# Substitutions in a nanobody designed against a cupin domain-containing protein

The target is a bacterial cupin domain-containing protein.

Target sequence: MLERIDTPRTDKPWGYELLIAKTEVYVGKVLHVTAGQTLSLQYHERKDETIYLHHGEAVMVYHDDNGKPGECAMKPGDSFHIPPHSVHRLVAVGDCDFFEVSTPQLDDVVRLQDQYGRQGTVAP

Starting nanobody binder, numbered sequentially along the chain: EVQLVESGGGQVETGGSLRLSCQASGSLSDFIFVAWFRQRPGKEREFVATILGLSGEATYGSSVKGRFTISRDNAKSTVYLQMNSLKPEDTAVYYCYAKANYSHSWGQGTQVTVSS

This is the structural model for those sequences.
């Protein structure tokens, strides 16, 4: 049956998330990240996701297949596939809107570094 | 704590050029990126340009793309903003911003005034 749903907002130290879709098989989010904010350096044990930059400019900081650090600029229209165990971090240089689509493991995060004091937690 | 000191601001006519400098008290290699922001009178601070620490890649706000160039000199721990084809709407206080993994710094700002 067709169902109207709410779009819950979760405030974050870097901005906010909107949960726009959640089923047993997929999740969709909007991430609003304010200029100069940095998300956690993190990976997921099972969550498989894609991050798309809709508005703004950002840096994707990552580890390559050999574990070496890299960085990549993002502009509107850019996407990254982030499979499980892939170390990544988003850096907003200006205000950014990202879309995240993923498998449904919402609390599957391992924070390696976090400028907001959340290392090793799943806290928002 | 790393300190950032901007210089190079001043008054210039429409169509003119200025070069801003941002000198860091530590190594630029400690930063994920260095960026310029500006605050026009009565407006919120807005993004101008950034240069990434590892690659040196630069990105720009749409209002300055093609006219401004960000660059760096790692030996002098300095990031530059070359501003060409200046317009009255570029009048603002320009701020340098540097971000490391666990810290960040703002400069105190330098005034740019573009006269008609």
């Amino acid at each position: 049956m067709l169902e109207r749903i709410d779009t819950p907002r979760t405030d974050k130290p870097w901005g906010y998330e909107l949960l726009i879709a959640k089923t047993e098989v997929y999740v969709g989010k909007v991430l609003h990240v304010t200029a100069g904010q940095t998300l956690s350096l993190q990976y997921h044990e099972r969550k498989d996701e894609t991050i798309y930059l809709h508005h703004g400019e950002a840096v994707m900081v990552y580890h390559d297949d050999n574990g070496k650090p890299g960085e990549c600029a993002m502009k509107p229209g850019d996407s990254f596939h982030i499979p499980p165990h892939s170390v990544h971090r988003l850096v907003a240089v200006g205000d950014c809107d990202f879309f995240e689509v993923s498998t449904p493991q919402l609390d599957d995060v391992v924070r390696l570094q976090d400028q907001y004091g959340r290392q090793g937690t799943v806290a928002p | 704590e790393v300190q950032l000191v901007e210089s190079g601001g001043g008054q210039v006519e429409t169509g003119g050029s200025l070069r801003l400098s941002c000198q860091a008290s530590g190594s630029l290699s400690d930063f994920i990126f260095v960026a310029w922001f500006r605050q026009r009178p009565g407006k919120e601070r807005e993004f101008v340009a950034t240069i990434l620490g590892l690659s040196g890649e630069a990105t720009y706000g749409s209002s300055v793309k093609g006219r401004f160039t960000i660059s760096r000199d790692n030996a002098k721990s300095t990031v530059y903003l070359q501003m060409n084809s200046l317009k009255p709407e570029d009048t603002a206080v320009y701020y340098c911003y540097a971000k490391a993994n666990y810290s960040h710094s703002w400069g105190q700002g330098t005034q740019v005034t573009v006269s008609s």

All structures and effects on binding described here are computed estimates that have not been tested experimentally.

## Candidate 1: Ser55Thr

For the Ser55Thr variant, binding to the target probably improves greatly over the starting design. In CDR2, Ser55 makes a backbone hydrogen bond with Glu71, on a target strand. Threonine keeps this bond, adds side-chain hydrogen bonding and rests against the glutamate, plausibly because its methyl group supplies contact surface and helps orient the hydroxyl. Binder Ile32 also reaches target Val59. This candidate becomes the working design.

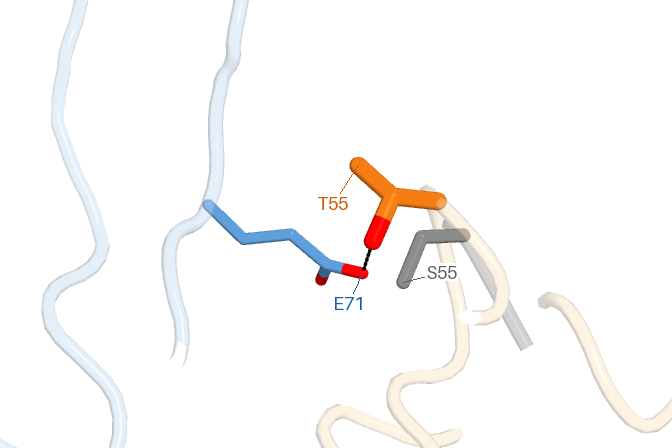
Ser55Thr beside target Glu71, with the old side chain in gray, the new one in orange and target residues in blue. Only one of the repeated predictions is pictured each time, with dashes for its possible hydrogen bonds; a bond that most other predictions lack is treated as absent in the text.

## Candidate 2: Leu52Lys

Leu52Lys, within the binder's CDR2, is predicted to strongly disfavor binding. Leu52 lies across target Val59, Glu71, Cys72 and Ala73, whereas the lysine variant cannot be placed reliably on the target. Despite the nearby glutamate, this largely nonpolar patch appears better suited to a hydrocarbon side chain than a charged one. Leucine is retained.

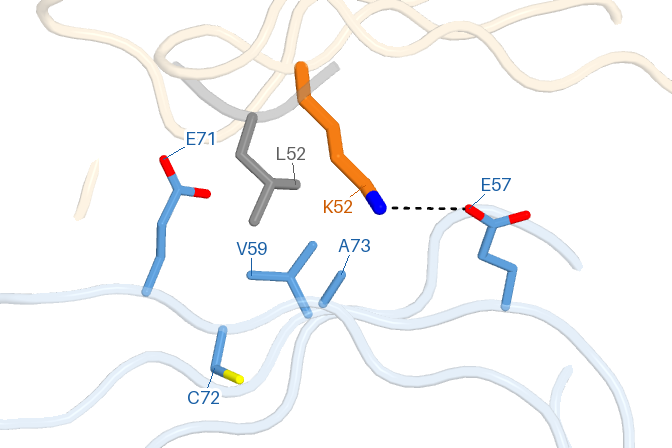
Leu52Lys with target Glu57, Val59, Glu71, Cys72 and Ala73.

## Candidate 3: Ala58Thr and Asn101Glu

Ala58Thr with Asn101Glu, compared with the working design, is predicted to enhance affinity. In CDR3, the hydrogen bond from Asn101 to target Arg89 gives way to a salt bridge and close side-chain contact. Position 58 in CDR2 has no persistent target contact before or after, and binder Ile32 loses target Val59. Charge pairing is the likelier source of the gain, although neither substitution is tested alone. Both are carried forward.

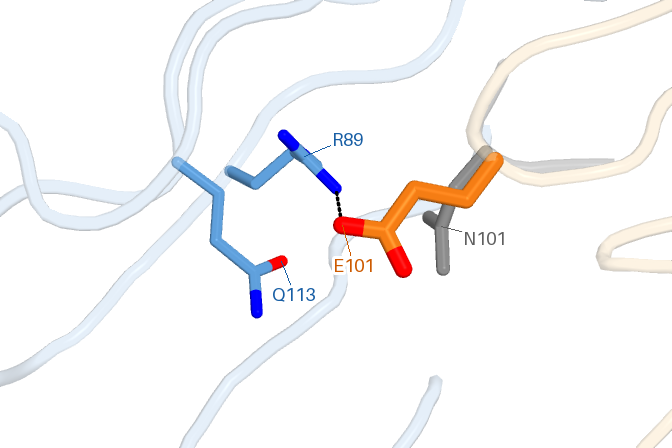
Asn101Glu with target Arg89 and Gln113.

## Candidate 4: Leu52Asn and Tyr97Ser

For the binder carrying Leu52Asn and Tyr97Ser, predicted association is strongly disfavored relative to the working design. No dependable binding arrangement emerges. Polar residues replace both the leucine covering target Val59 and the Glu71–Ala73 stretch and the CDR3 tyrosine resting on target Gly36. Lost nonpolar contact at either site could be responsible, and neither substitution is kept.

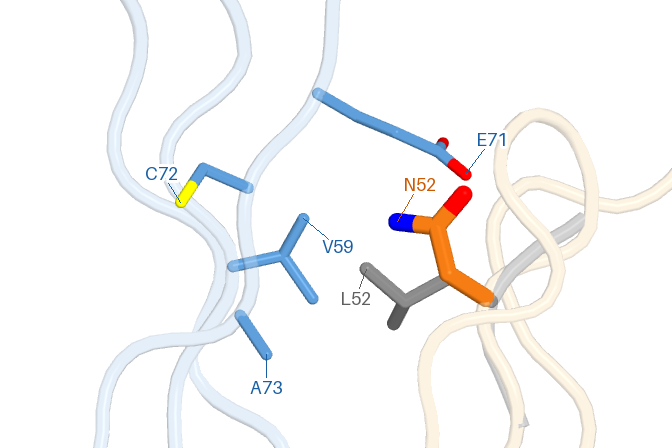
Leu52Asn, with the variant overlaid on the earlier design's pose, beside target Val59, Glu71, Cys72 and Ala73.

## Candidate 5: Phe33Ile and Tyr97Leu

When introduced together, Phe33Ile and Tyr97Leu are expected to impair binding severely. Phe33 in CDR1 normally contacts target Val91 and Val93, and Tyr97 contacts target Gly36, but the variant's position on the target is uncertain. Both replacements are hydrophobic, which suggests that shape also matters at one or both sites. The pair is discarded.

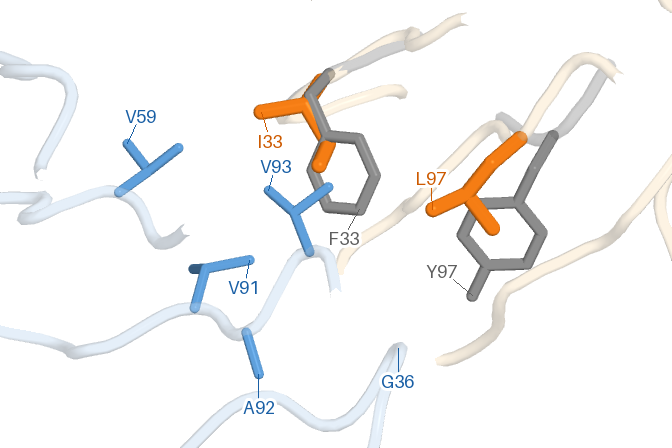
Phe33Ile and Tyr97Leu with target Gly36, Val59, Val91, Ala92 and Val93.

## Candidate 6: Ser29Leu and Tyr97Phe

Ser29Leu with Tyr97Phe yields a binder predicted to grip the target more firmly than the working design. Position 29 in CDR1 makes no lasting contact as either residue. Phe97 extends the tyrosine's contact with target Gly36 to Ala35. Binder His104 now meets Gly36 and hydrogen-bonds to its backbone, and framework Phe37 reaches target Gly94, while Glu101 keeps its salt bridge but lies less snugly against target Arg89.

Removing the hydroxyl may let the binder settle closer to the Ala35–Gly36 loop, though a contribution from Leu29 cannot be excluded. Both substitutions enter the working design.

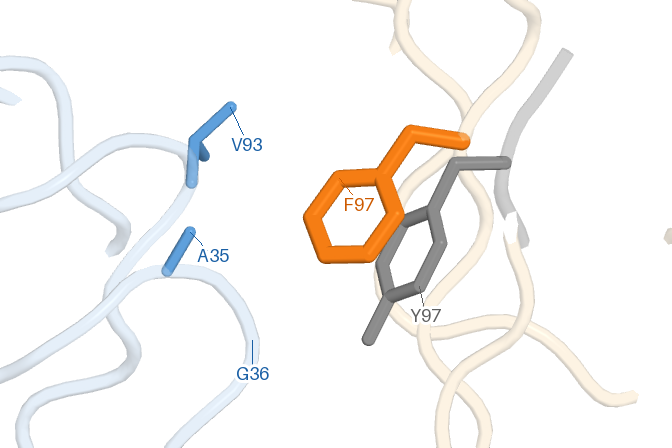
Tyr97Phe with target Ala35, Gly36 and Val93.

## Candidate 7: Gly56Leu

For the Gly56Leu variant, binding probably deteriorates. This CDR2 position only grazes target Glu71 as either residue, while binder His104 loses its hold on target Gly36. Local contacts do not explain the result; glycine may permit a loop conformation that larger residues resist. Gly56 stays.

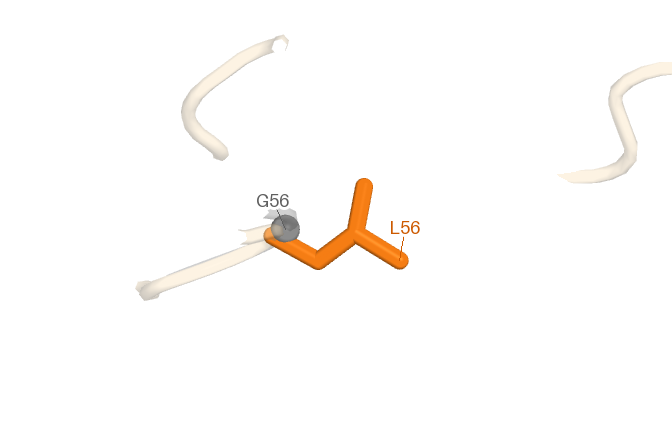
Gly56Leu, with no target residue close enough to be drawn.

## Candidate 8: Thr50Ser

Thr50Ser, in the binder's CDR2, is predicted to disfavor binding substantially. Both residues have only marginal contact with target Val93, so direct interactions hardly account for the size of the effect. Elsewhere, Phe97 loses target Ala35 and His104 loses target Gly36. The threonine methyl may help support the binding surface, and it is retained.

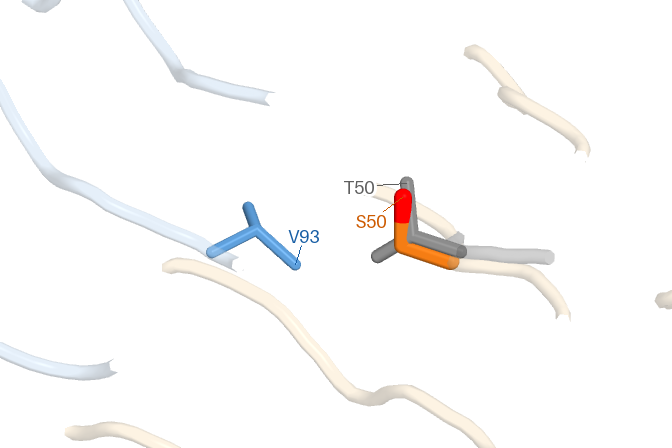
Thr50Ser beside target Val93.

## Candidate 9: Leu54Gln and His104Asn

Leu54Gln with His104Asn, compared with the working design, is predicted to reduce affinity. In CDR2, Gln54 preserves the backbone hydrogen bond and contact with target Glu71 but gives up Gly70. In CDR3, Asn104 still hydrogen-bonds to the target Gly36 backbone without lying against it. Binder Thr50 gains target Val93, and Phe97 loses target Ala35. Hydrogen bonds alone seem insufficient to maintain the fit, and the pair is not adopted.

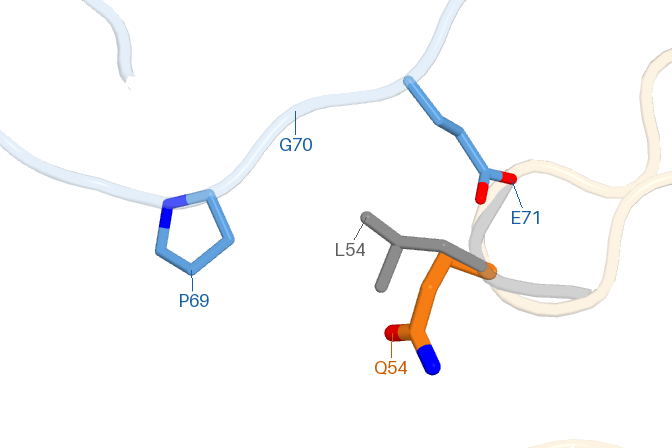
Leu54Gln with target Pro69, Gly70 and Glu71.

## Candidate 10: Phe33Tyr and Phe97Tyr

For the binder carrying Phe33Tyr and Phe97Tyr, modeled association is much less favorable than for the working design. Tyr33 keeps the contacts with target Val91, Ala92 and Val93 and adds a hydrogen bond to the Ala92 backbone. Tyr97, however, leaves target Ala35 and only brushes Gly36. Binder Lys99 gains a hydrogen bond to target Thr38, but Lys99 and His104 loosen from Gly36, and Phe37 loses target Gly94. The added hydroxyls may disturb a close nonpolar fit, so both phenylalanines remain.

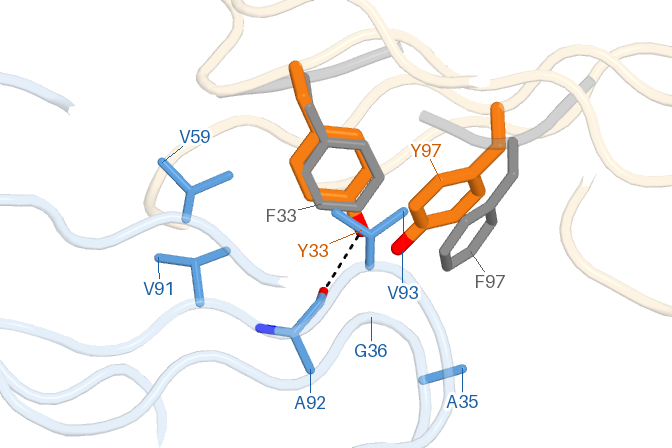
Phe33Tyr and Phe97Tyr with target Ala35, Gly36, Val59, Val91, Ala92 and Val93.

## Candidate 11: Phe33Tyr and Tyr102Leu

When introduced into this binder, Phe33Tyr and Tyr102Leu are predicted to impair binding markedly. Tyr33 again bonds to the target Ala92 backbone, and Leu102 in CDR3 preserves the tyrosine's contact with target Gln115. Binder Phe37, Phe97 and Lys99 lose close contact with target Gly94, Ala35 and Gly36, respectively. The recurring pattern suggests that Tyr33 bonds at its neighbors' expense, although it is never tested alone. Neither substitution is kept.

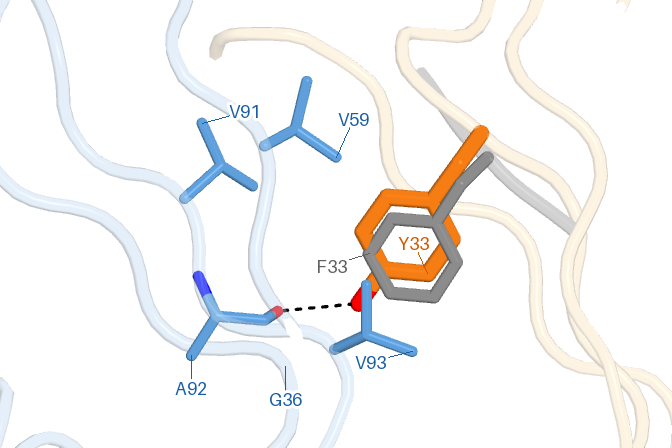
Phe33Tyr with target Gly36, Val59, Val91, Ala92 and Val93.

## Candidate 12: Phe33Trp and Ser103Phe

Phe33Trp with Ser103Phe yields a binder expected to hold the target far less firmly. No trustworthy complex is obtained. Tryptophan may be too large for the space beside target Val91–Val93, or phenylalanine may crowd a CDR3 site where serine only skims target Gln115. The working design is unchanged.

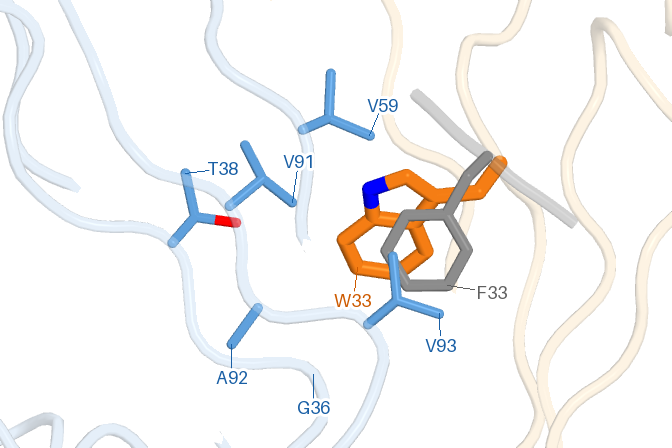
Phe33Trp with target Gly36, Thr38, Val59, Val91, Ala92 and Val93.

## Candidate 13: Gly56Arg and Glu57Asp

For the variant with Gly56Arg and Glu57Asp, binding probably deteriorates sharply. In CDR2, binder Glu57 rests against target Ala73 and hydrogen-bonds to its backbone, whereas the shorter aspartate scarcely reaches it. Arg56 forms no salt bridge with nearby target Glu71. Binder Thr50 gains target Val93, but Phe97 loses target Ala35 and His104 loses target Gly36. Both reduced reach and the loss of glycine may contribute, and the pair is dropped.

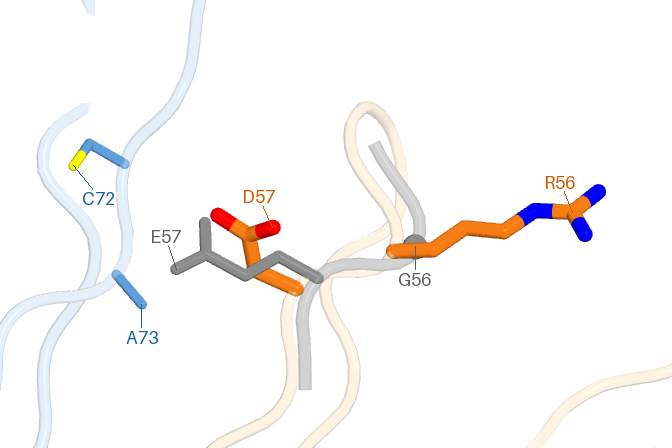
Glu57Asp and Gly56Arg with target Cys72 and Ala73.

## Candidate 14: Phe97Val

Phe97Val, within CDR3, has a roughly neutral predicted influence on binding. Valine gives up steady contact with target Ala35 and Gly36, and binder His104 loses its hydrogen bond to Gly36, while Lys99 gains one to target Thr38. That gain may compensate, but neither the ring nor the His104 bond appears indispensable. With no clear advantage to valine, Phe97 stays.

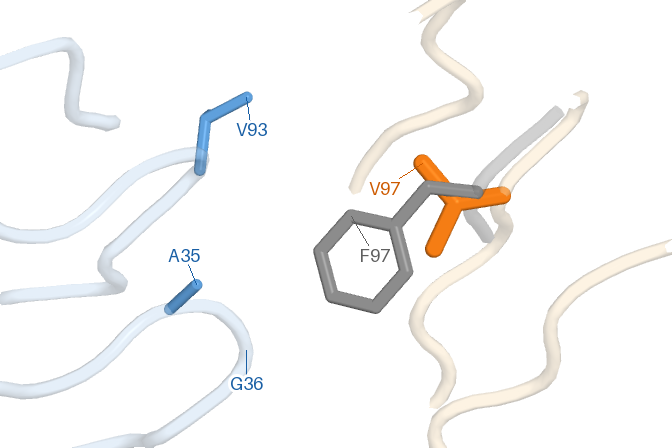
Phe97Val with target Ala35, Gly36 and Val93.

## Candidate 15: Phe33Pro and Gly53Asn

Phe33Pro with Gly53Asn, compared with the working design, is predicted to reduce affinity greatly. The binder's placement becomes unreliable. Proline removes the ring covering target Val91–Val93 and constrains the CDR1 backbone, while asparagine replaces a CDR2 glycine at the fringe of target Glu71. Either could distort a binding loop, and neither is adopted.

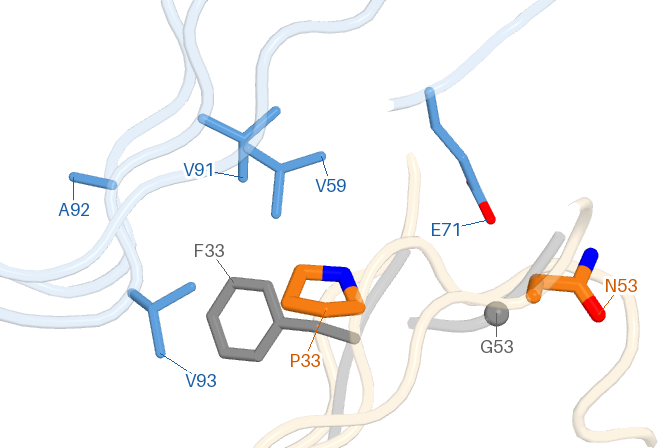
Phe33Pro and Gly53Asn with target Val59, Glu71, Val91, Ala92 and Val93.

## Candidate 16: Leu52Val and Thr55Val

For the binder carrying Leu52Val and Thr55Val, computed association is heavily disfavored relative to the working design. Val52 retains target Val59 and Ala73 but misses Glu71 and Cys72. Val55, shaped like threonine but lacking its hydroxyl, makes no stable target contact. Binder Phe33, Phe37 and Leu54 also lose target Ala92, Gly94 and Gly70, respectively. The strand appears to need leucine's reach, threonine's hydroxyl or both, and these residues stay.

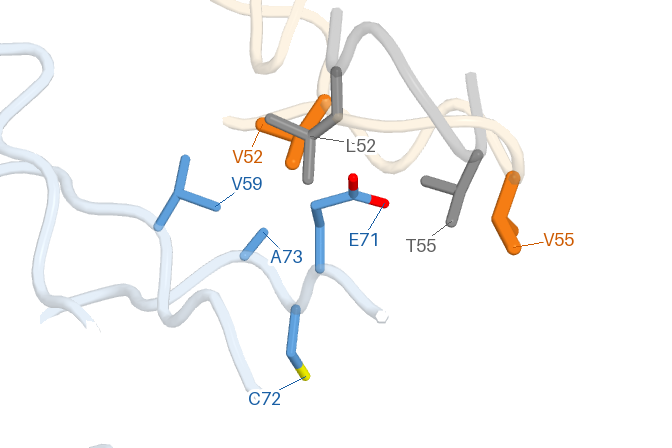
Leu52Val and Thr55Val with target Val59, Glu71, Cys72 and Ala73.

## Candidate 17: Leu54His and Thr55His

When introduced together, Leu54His and Thr55His are expected to weaken binding greatly. His54 keeps the backbone bond and contact with target Glu71 but loses Gly70, and His55 forfeits threonine's hydrogen bonding to Glu71. Binder Lys99 bonds to target Thr38, while Phe97 loses target Ala35 and His104 loses target Gly36. The rings probably fit this strand poorly, and the pair is discarded.

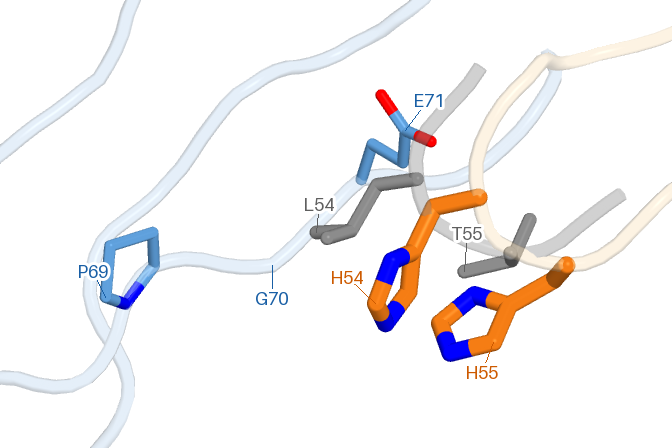
Leu54His and Thr55His with target Pro69, Gly70 and Glu71.

## Candidate 18: Gly53Arg and Glu101Met

Gly53Arg with Glu101Met yields a binder predicted to grip the target much less firmly. Arg53 forms a salt bridge with target Glu71, while Met101 exchanges the salt bridge to target Arg89 for a backbone hydrogen bond and contact with target Val61. The binder shifts: Lys99 gains target Thr38 and Val91, but Ile32, Phe33 and Leu52 lose target Val91, Ala92 and Glu71, respectively. The new charge pair apparently cannot offset these losses, and neither substitution is kept.

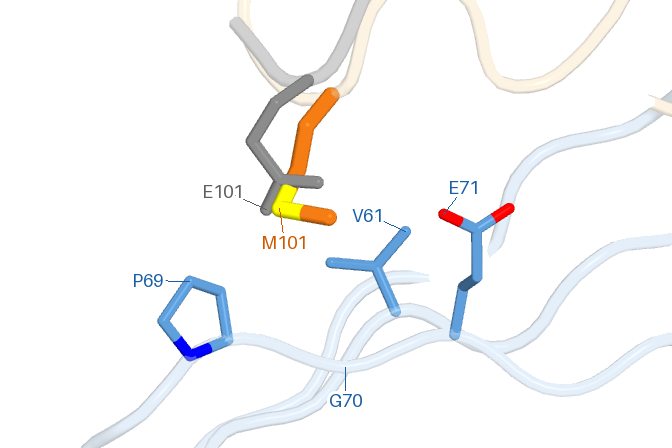
Glu101Met, with the old binder overlaid on the new pose, beside target Val61, Pro69, Gly70 and Glu71.

## Candidate 19: Leu54Gln

For the Leu54Gln variant, binding probably deteriorates considerably. Glutamine again keeps its interactions with target Glu71 but loses Gly70. Binder Thr50 gains target Val93, while Phe97 loses target Ala35 and His104 loses target Gly36. This isolated change suggests that leucine's nonpolar contact along the strand matters. The milder loss in candidate 9 hints that His104Asn partly offsets the penalty. Leu54 is retained.

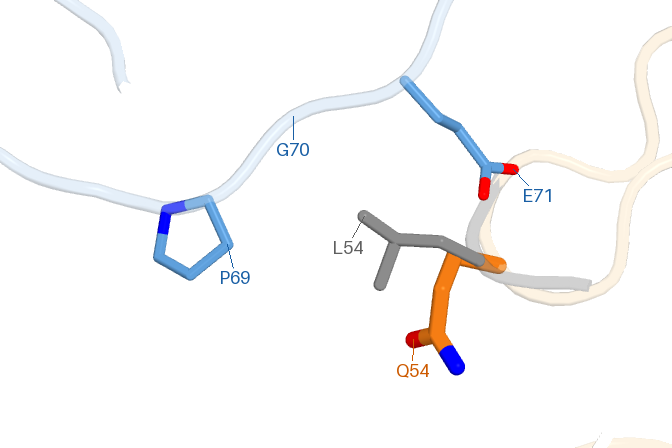
Leu54Gln with target Pro69, Gly70 and Glu71.

## Final design and the target's preferences

The best design is candidate 6, which carries Ser29Leu, Ser55Thr, Ala58Thr, Tyr97Phe and Asn101Glu. Its interface is modeled with confidence, and its predicted binding is far better than that of the starting design.

Final sequence: EVQLVESGGGQVETGGSLRLSCQASGSLLDFIFVAWFRQRPGKEREFVATILGLTGETTYGSSVKGRFTISRDNAKSTVYLQMNSLKPEDTAVYYCFAKAEYSHSWGQGTQVTVSS

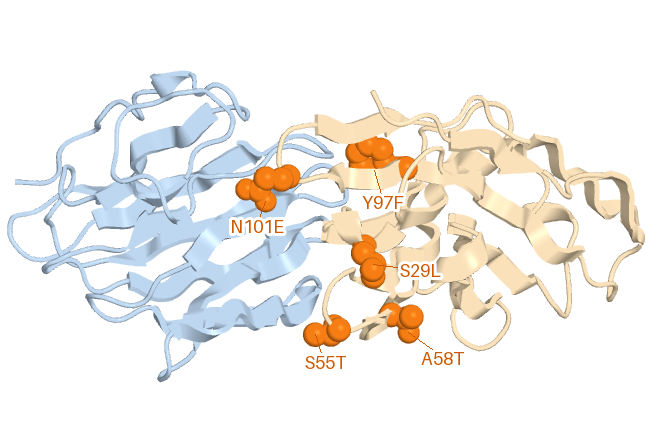
The final complex, with the target in pale blue, the binder in pale orange and side chains that differ from the start as orange spheres.

Along the target's Gly70–Ala73 strand, the predictions favor leucines at binder positions 52 and 54, a threonine at 55 that hydrogen-bonds to target Glu71, and probably a glutamate at 57 long enough to reach target Ala73. Threonine at 50 and glycine at 56 are also preferred despite making little direct contact.

The target's Val91–Gly94 segment takes hydrophobic side chains from binder Ile32, Phe33 and framework Phe37 and Phe47. Every replacement of Phe33 fares poorly in the models, though always alongside another substitution. Target Arg89 appears to favor an acidic partner at 101. Beside target Ala35 and Gly36, position 97 accepts phenylalanine or valine, while binder Lys99 and His104 bond to the Gly36 backbone and Lys99 and Tyr102 engage target Gln115.

The predictions argue against polar or charged replacements for the CDR2 leucines, larger residues in place of the CDR2 glycines, and new hydrogen bonds or salt bridges gained at the cost of the surrounding nonpolar fit.